The target was an EthD domain-containing protein from Rhizorhabdus, possibly a single domain of it: MAYKMVTLLRKRDDLSLEQFRRDYEGRHALLGRRVLQGRAIRYERRYIEPFAPDATGSADHHVLLEVWYADKAACEGAMAWLTSDAVAQEIAEDEELIFDRSATRFYVVADEIETPGIADPA

The starting binder was a nanobody (VHH): QVQLVESGGGLVQAGDSLRLSCAASGRTFFASRIGWFRQALGKEREFVAVINIIGGNTYYTDSVKGRFTISRDNAKNTVYLQMNSLKPEDTAVYYCARLDDYNPKLRRRPDSYKYWGQGTQVTVSS

Backbone model:
């Protein structure tokens, strides 16, 4: 069973959503691919919007980042690599260009519970 | 706001072990590190150990390598310093401190750290 990290990311206030998406997909995601290559098994950015005007929490983040690893050890190794002296400064400098890093929230998916047959006709 | 509170100090004999805890509050950034410094009577604070909160990478001063282990429990927002084979020269006030910068030149320098605990006394008698 894959080991998944979820990260909530907020764009800088001085970027439009359109500029943020262009910078993320055209530059930061290429860096992400390079540093995660061979360490992650899946790397996805989901751009999210508030569903209702009075939703709480969603207005503070613009991307749900999902990264899958083969197992917990692979995830821990990748995190150690990304924060190592070899790569961490490049990642941090690139993040400063597009994210409000104070808003970043990190999660591991502790459990996933599926409801079989929910799509079946009544 | 970041706050740090140390615990676990005490009086022990040479050869004993102690475990220090640093309970942290406030937001963790990707670059966040929590480290331990110590200050013996009449001396300046010196670097002991540091851990990257996200990556778990660890760094130690030479005099404690093999005897001290820094670790973290991110669920409890707590950093530990396991001190084994204690010597009288380990006697000091131990402080935890936080740095939010990955620059390797900064991690050993006390003046680079913006947030400090109040310290916990460790006394190792011969």
């Amino acid at each position: 069973m894959a080991y998944k990290m979820v990260t909530l990311l907020r764009k800088r206030d001085d970027l439009s959503l359109e500029q943020f998406r262009r910078d993320y997909e055209g530059r930061h995601a290429l860096l992400g691919r390079r540093v995660l290559q061979g360490r992650a098994i899946r790397y996805e950015r989901r751009y999210i919007e508030p569903f209702a005007p009075d939703a709480t929490g969603s207005a503070d983040h613009h991307v749900l980042l999902e990264v899958w690893y083969a197992d917990k050890a692979a995830c821990e190794g990748a995190m150690a690599w990304l924060t190592s002296d070899a790569v961490a400064q490049e990642i941090a400098e690139d993040e400063e260009l597009i994210f409000d890093r104070s808003a970043t929230r990190f999660y591991v998916v502790a459990d996933e519970i599926e409801t079989p047959g929910i799509a079946d006709p009544a | 706001q970041v706050q740090l509170v140390e615990s676990g100090g005490g009086l022990v004999q040479a050869g004993d072990s102690l475990r220090l805890s640093c309970a942290a509050s406030g937001r963790t950034f990707f670059a966040s590190r929590i480290g331990w410094f110590r200050q013996a009577l009449g001396k300046e604070r010196e670097f002991v150990a540091v851990i990257n909160i996200i990556g778990g990478n660890t760094y130690y001063t030479d005099s404690v390598k093999g005897r001290f282990t820094i670790s973290r429990d991110n669920a409890k927002n707590t950093v530990y310093l396991q001190m084994n084979s204690l010597k009288p020269e380990d006697t000091a006030v131990y402080y935890c401190a936080r740095l939010d910068d990955y620059n390797p030149k900064l991690r050993r320098r006390p003046d680079s750290y913006k947030y400090w605990g109040q310290g916990t006394q460790v006394t190792v008698s011969s």

The site comprised a largely helical stretch of the target from Met79 to Glu95, along with Arg101, Thr104 and the strand residues Arg105 and Phe106. Both chains were numbered sequentially, without an antibody numbering scheme. All structures and effects on binding were computed, and none was tested experimentally.

The first mutant combined p.Phe29Val in CDR1 with p.Gly55Arg in CDR2. Phe29 had only grazed target Ser102, and Gly55 target Met79, Ala80 and Thr83. With these swaps, binding would probably be compromised. Arg55 hydrogen-bonded to the backbone of target Ala80, but the pose shifted and binder Tyr102 lost target Thr83, suggesting that the new bond came at a cost elsewhere.

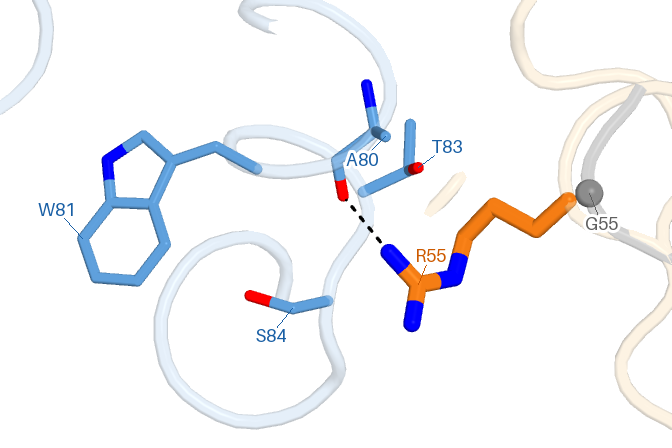
The p.Gly55Arg swap near target Ala80, Thr83 and Ser84, with the old binder laid onto the new pose (old side chain gray, new orange, target blue). Only one of the repeated predictions is pictured each time, with dashes for its possible hydrogen bonds; the description keeps to bonds found in a majority of the models.

The starting design next received p.Phe30Tyr and p.Arg107Met. Phe30 had packed against target Leu82, Thr83 and Phe106, while Arg107, in CDR3, formed a salt bridge with target Asp85. Modeling suggested poorer binding. No reliable pose emerged, although a hydroxyl in a largely nonpolar patch and a lost charge pair were both plausible liabilities.

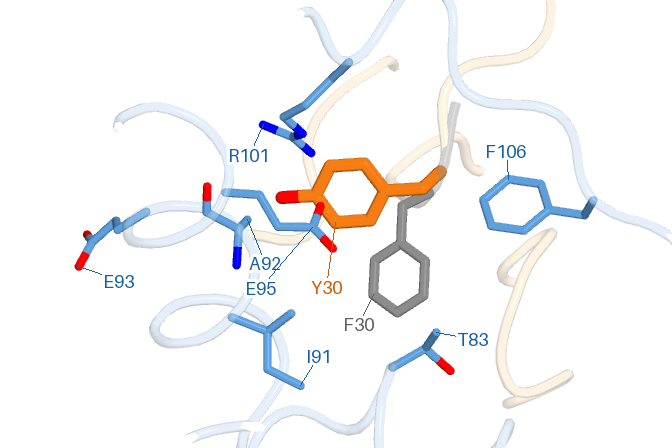
The p.Phe30Tyr mutant laid onto the earlier pose, near target Thr83 and Phe106.

Another mutant paired p.Phe29His with p.Tyr102Met, changing the lightly engaged Phe29 and a CDR3 tyrosine that rested on target Thr83 and Ala88. Predicted binding stayed about level, and the running best was unchanged. His29 brushed target Thr104 and Met102 kept only Thr83, so neither original ring seemed essential.

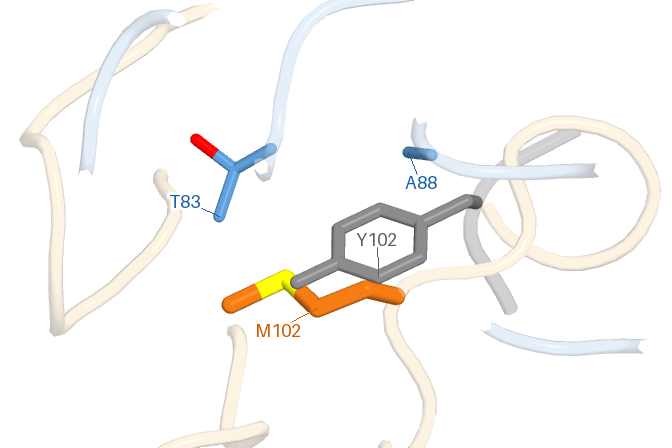
The p.Tyr102Met swap beside target Thr83 and Ala88.

The swaps p.Phe30Val and p.Pro104Met replaced the ring against target Leu82, Thr83 and Phe106 and a proline lying on target Asp85. Upon these changes, the complex was predicted to form far less readily, and its pose was uncertain. Valine may have been too short to fill the patch, while removing proline may have loosened CDR3.

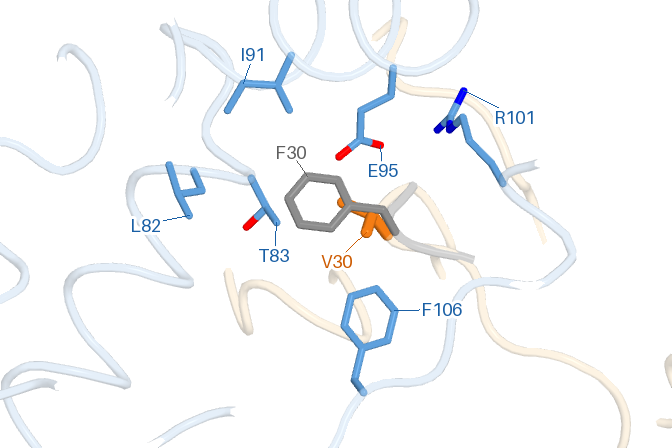
The p.Phe30Val mutant laid onto the earlier pose, near target Leu82, Thr83 and Phe106.

In p.Phe30Leu with p.Asn57Leu, the same ring was exchanged along with a CDR2 asparagine hydrogen-bonded to target Thr83. The model indicated looser binding than for the running best and offered no dependable pose. Leucine could supply neither a flat aromatic face nor a side-chain hydrogen bond, and either loss might have mattered.

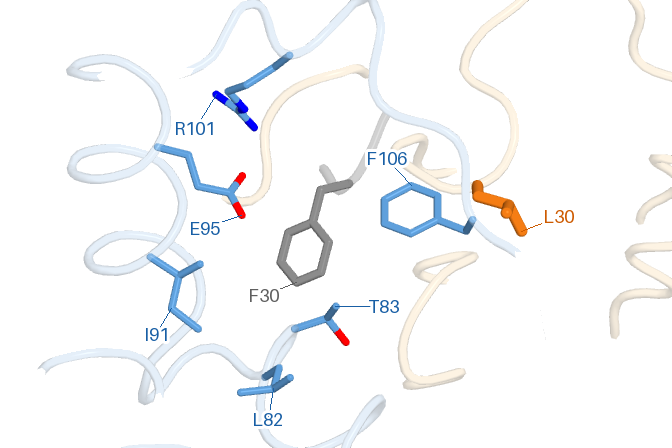
The p.Phe30Leu mutant laid onto the earlier pose, near target Leu82, Thr83 and Phe106.

The pair p.Ala31Arg and p.Gly55Val enlarged two small residues, Ala31 at the fringe of target Arg101 and Gly55 just within reach of target Met79, Ala80 and Thr83. Binding would probably be improved, and this mutant became the running best. Arg31 packed against target Arg101 and hydrogen-bonded to its backbone despite their like charges, while Val55 settled on target Ala80. Both appeared to fill unused space, although their contributions could not be separated.

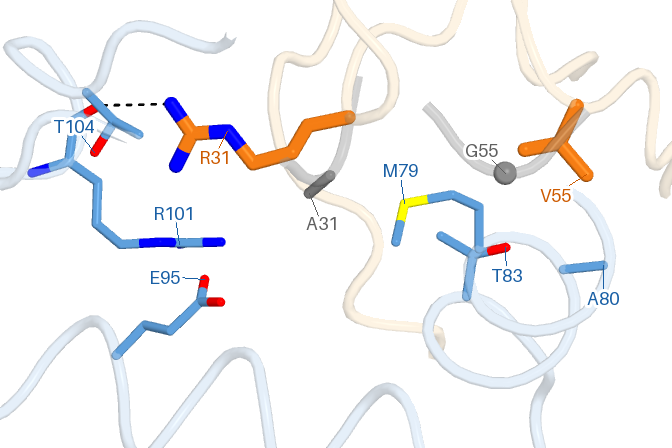
The p.Ala31Arg and p.Gly55Val swaps near target Met79, Ala80, Glu95 and Arg101.

Onto this design came p.Phe29Asn and p.Tyr102Ile. Phe29 now lay against target Phe106, and Tyr102 spanned target Thr83, Ala88, Ile91 and Ala92 while hydrogen-bonding to Glu95. The calculations suggested better binding, so both swaps were carried forward. Asn29 retained target Phe106, Ile102 retained Thr83, Ala88 and Ile91, and binder Asn57 gained a hydrogen bond to Thr83. A compact, branched side chain may have suited this helical surface well enough to offset the lost bond to Glu95.

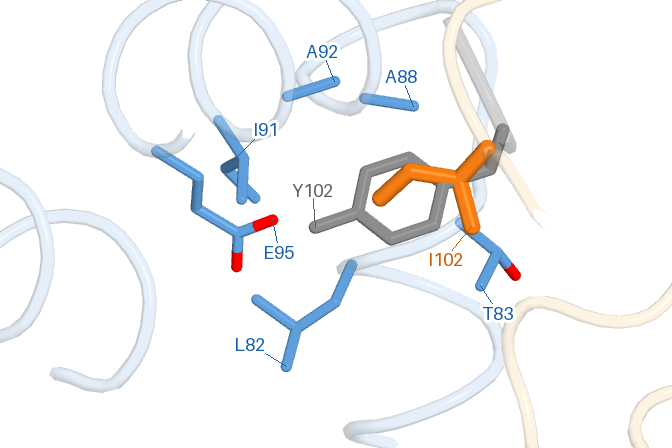
The p.Tyr102Ile swap among target Thr83, Ala88, Ile91, Ala92 and Glu95.

The new running best was given p.Asn29Tyr and p.Phe30Met. Both original residues touched target Phe106, and Phe30 also covered Met79 and Thr83. Predicted binding fell sharply. Contact with Phe106 survived, but Met30 no longer reached Thr83, and binder Arg31 and Asn57 lost hydrogen bonds to the target. The changes in CDR1 seemed to have unsettled neighboring contacts.

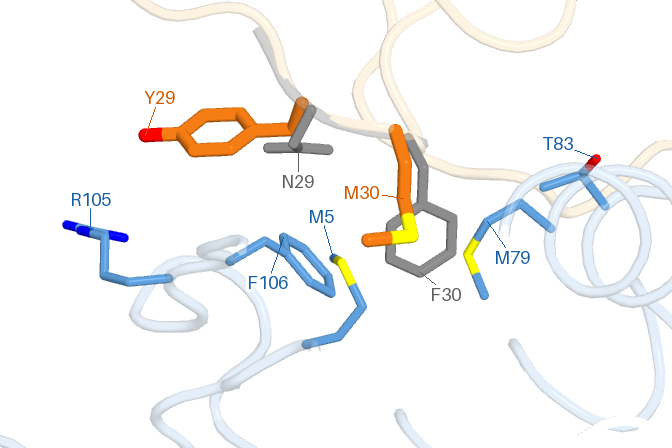
The p.Phe30Met and p.Asn29Tyr swaps near target Met79, Thr83 and Phe106.

Within CDR3, p.Asn103Gln was joined by p.Pro104Gly. Asn103 had packed on target Gln89 and Ala92 and hydrogen-bonded to Glu93, while Pro104 sat against target Ala88 and Gln89. The complex was expected to form much less readily, and the binder could not be placed with confidence. Glycine may have made the loop too flexible, and the longer amide may have fitted poorly.

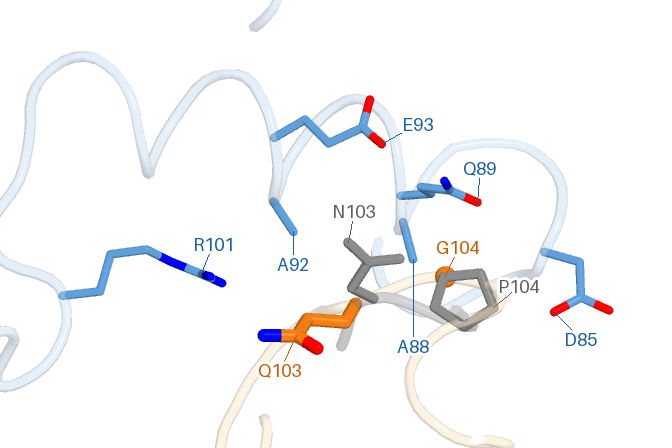
The p.Asn103Gln and p.Pro104Gly swaps near target Ala88, Gln89, Ala92 and Glu93.

The p.Asn103Gln swap was then combined with p.Phe30Tyr, altering the partner of target Glu93 and the ring on target Met79, Thr83 and Phe106. The modeled complex pointed to much looser binding. Tyr30 preserved the ring's contacts, whereas Gln103 hydrogen-bonded to target Gln89 instead of Glu93, and binder Asp101 came near the similarly charged target Glu96. The extra methylene may have misplaced the amide, though the tyrosine hydroxyl could also have been costly.

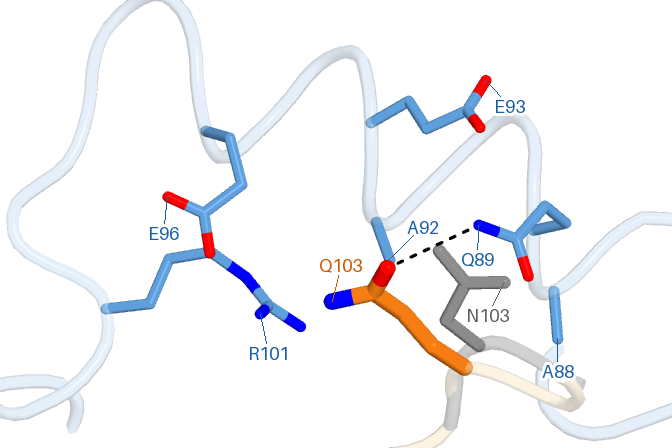
The p.Asn103Gln swap near target Gln89, Ala92 and Glu93.

Next, p.Ile102Leu and p.Arg107Tyr changed the residue on target Thr83, Ala88 and Ile91 and the salt-bridge partner of target Asp85. Binding would probably be severely compromised. Leu102 held only Thr83, and Tyr107 scarcely reached Asp85. Leucine's different branching apparently covered less of the helix, while a neutral ring could not replace the charge.

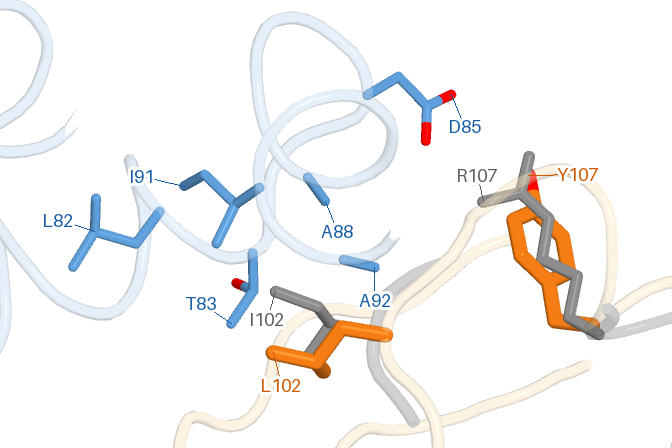
The p.Ile102Leu and p.Arg107Tyr swaps near target Thr83, Asp85, Ala88 and Ile91.

A further mutant carried p.Val55Phe and p.Asn103Ser. Val55 had nestled against target Met79 and Ala80, and Asn103 had bonded to target Glu93. Modeling suggested far poorer binding, without a trustworthy pose. Phenylalanine may have been too bulky for its place, and serine too short to reach the glutamate.

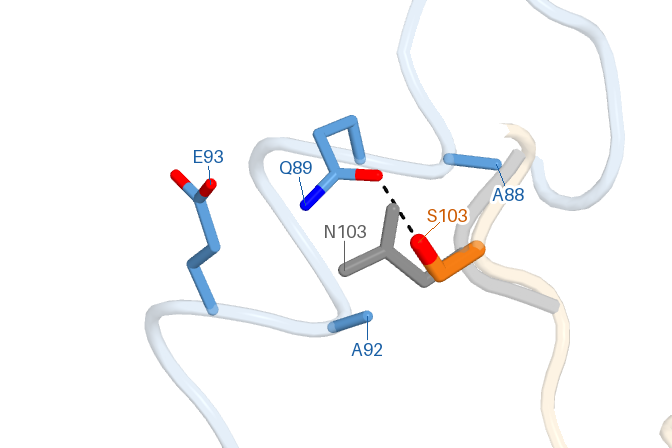
The p.Asn103Ser swap near target Gln89, Ala92 and Glu93.

The swaps p.Asn57Lys and p.Lys114Asp involved an asparagine hydrogen-bonded to the side chain and backbone of target Thr83 and a CDR3 lysine with no stable target contact. Predicted binding went down. Neither new residue engaged the target steadily, and binder Arg31 lost its backbone hydrogen bond. Losing the amide at Thr83 was the more evident explanation, although an indirect effect of the charge reversal remained possible.

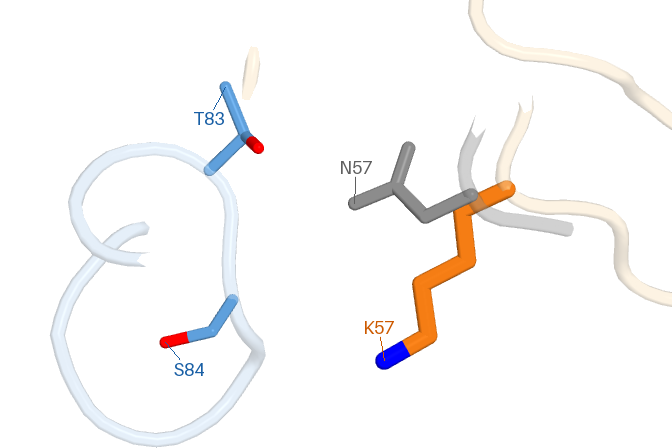
The p.Asn57Lys swap beside target Thr83 and Ser84.

In another pairing, p.Ile102Leu accompanied p.Arg107Met, again changing the residues on the target's Thr83, Ala88 and Ile91 surface and on its Asp85. The complex was predicted to form less readily. Leu102 again kept only Thr83, Met107 made no lasting contact, and binder Val55 lost target Met79 and Ala80. The setback was smaller than with Tyr107 in the same background, perhaps because a flexible chain was easier to accommodate than a ring.

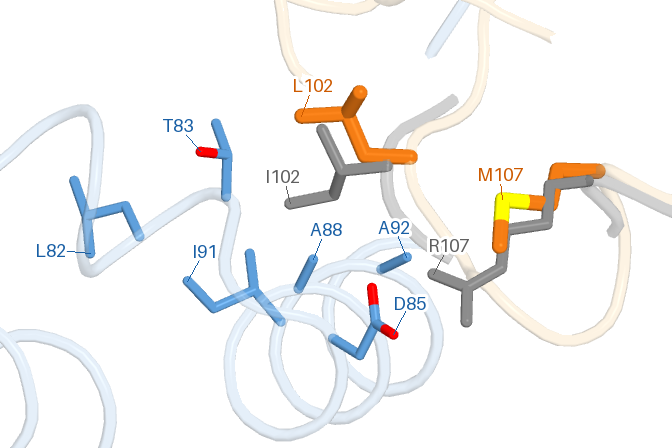
The p.Ile102Leu and p.Arg107Met swaps near target Thr83, Asp85, Ala88 and Ile91.

The combination of p.Asn29Phe and p.Arg107Tyr restored the original residue beside target Phe106 and replaced the arginine paired with target Asp85. Relative to the running best, modeled binding loosened greatly. Phe29 still packed on Phe106, but Tyr107 only skimmed Asp85, and binder Arg31 and Asn57 lost their hydrogen bonds to the target backbone. Binder Tyr59 picked up Asp85, apparently a poor substitute for a salt bridge.

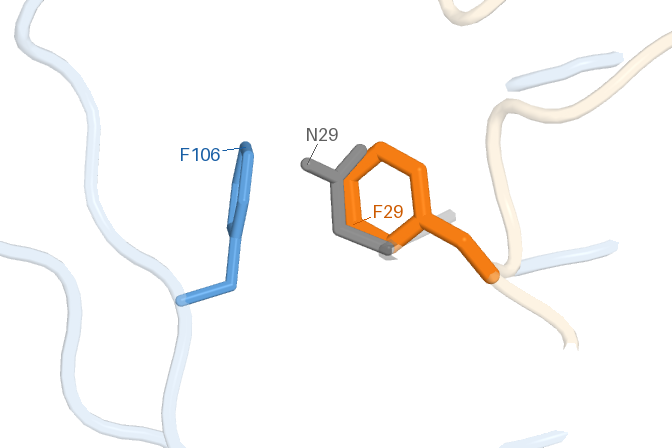
The p.Asn29Phe swap beside target Phe106.

Two charged residues were exchanged in p.Arg31Glu with p.Asp101Trp. In the running best, Arg31 formed a salt bridge with target Glu95, touched Thr104 and bonded to the backbone of Arg101, whose side chain paired with binder Asp101. Binding would probably be badly compromised, and no convincing pose was found. The swaps presumably dismantled this charge network, and Glu31 may also have repelled target Glu95.

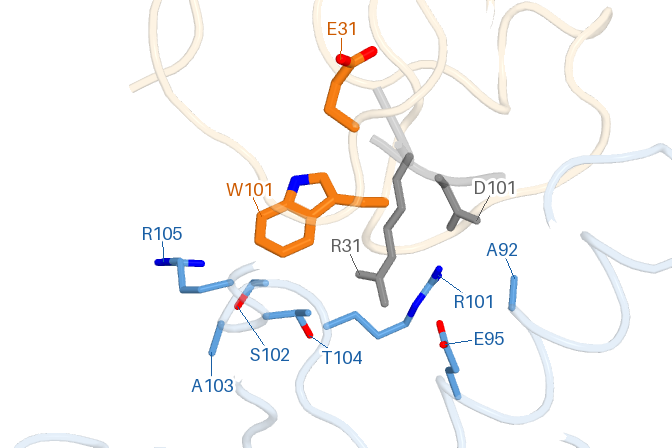
The p.Asp101Trp and p.Arg31Glu swaps near target Glu95, Arg101 and Thr104.

The pair p.Asn29Asp and p.Arg107Val altered the amide against target Phe106 and the positive charge at target Asp85. The calculations suggested poorer binding. Asp29 stayed on Phe106, but Val107 had no consistent contact, and binder Asn57 no longer hydrogen-bonded to target Thr83. The missing salt bridge was again a likely cause.

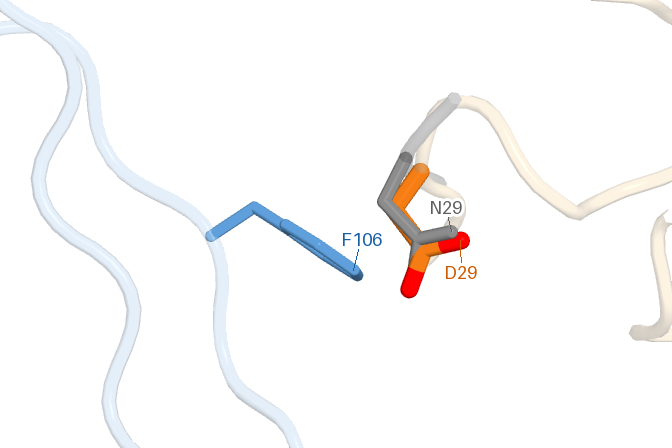
The p.Asn29Asp swap beside target Phe106.

With p.Arg31Gln and p.Arg107Ile, the arginines paired with target Glu95 and Asp85 were both replaced. Predicted binding dropped steeply. Gln31 packed on target Phe106 instead, Ile107 found no steady partner, and binder Asn57 and Asn103 lost their hydrogen bonds to the target. The charge pairs may therefore have helped hold the other contacts in register.

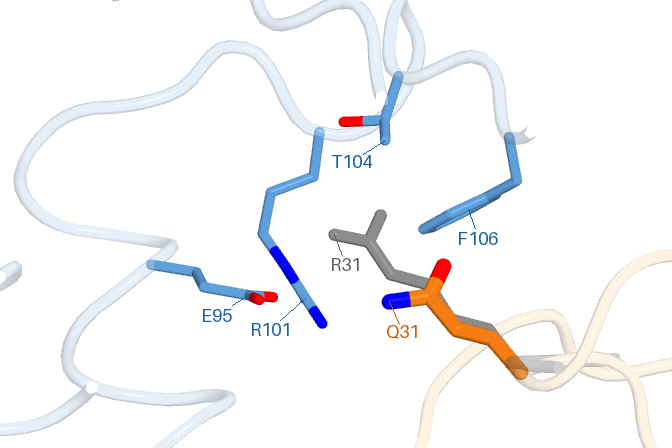
The p.Arg31Gln swap near target Glu95, Arg101, Thr104 and Phe106.

The best design overall carried p.Phe29Asn, p.Ala31Arg, p.Gly55Val and p.Tyr102Ile. It was predicted to bind far better than the starting nanobody, with moderate confidence in its modeled interface.

Its sequence was: QVQLVESGGGLVQAGDSLRLSCAASGRTNFRSRIGWFRQALGKEREFVAVINIIVGNTYYTDSVKGRFTISRDNAKNTVYLQMNSLKPEDTAVYYCARLDDINPKLRRRPDSYKYWGQGTQVTVSS

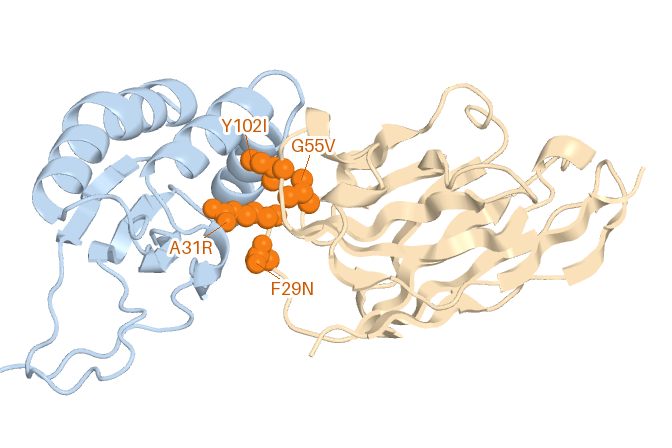
The whole final complex, with the target pale blue, the binder pale orange and the side chains that differ from the start as orange spheres.

Because the swaps came in pairs, preferences at single positions remained inferences. The predictions favored a nonpolar core built from binder Phe30 on target Met79, Thr83 and Phe106, a small branched Val55 on Met79 and Ala80, and Ile102 on Thr83, Ala88 and Ile91. Around it they favored complementary charges, with binder Arg31 at target Glu95, binder Asp101 at target Arg101 and binder Arg107 at target Asp85. Short amides suited binder positions 57 and 103, facing target Thr83 and Glu93, and binder Pro104 probably steadied CDR3. Asparagine was favored at binder position 29, though the contacts did not explain why. The changes to avoid in the binder, on these predictions, were replacing Phe30 or Pro104, placing a bulky residue at 55 or leucine at 102, exchanging the amides at 57 and 103, and removing any of the salt bridges.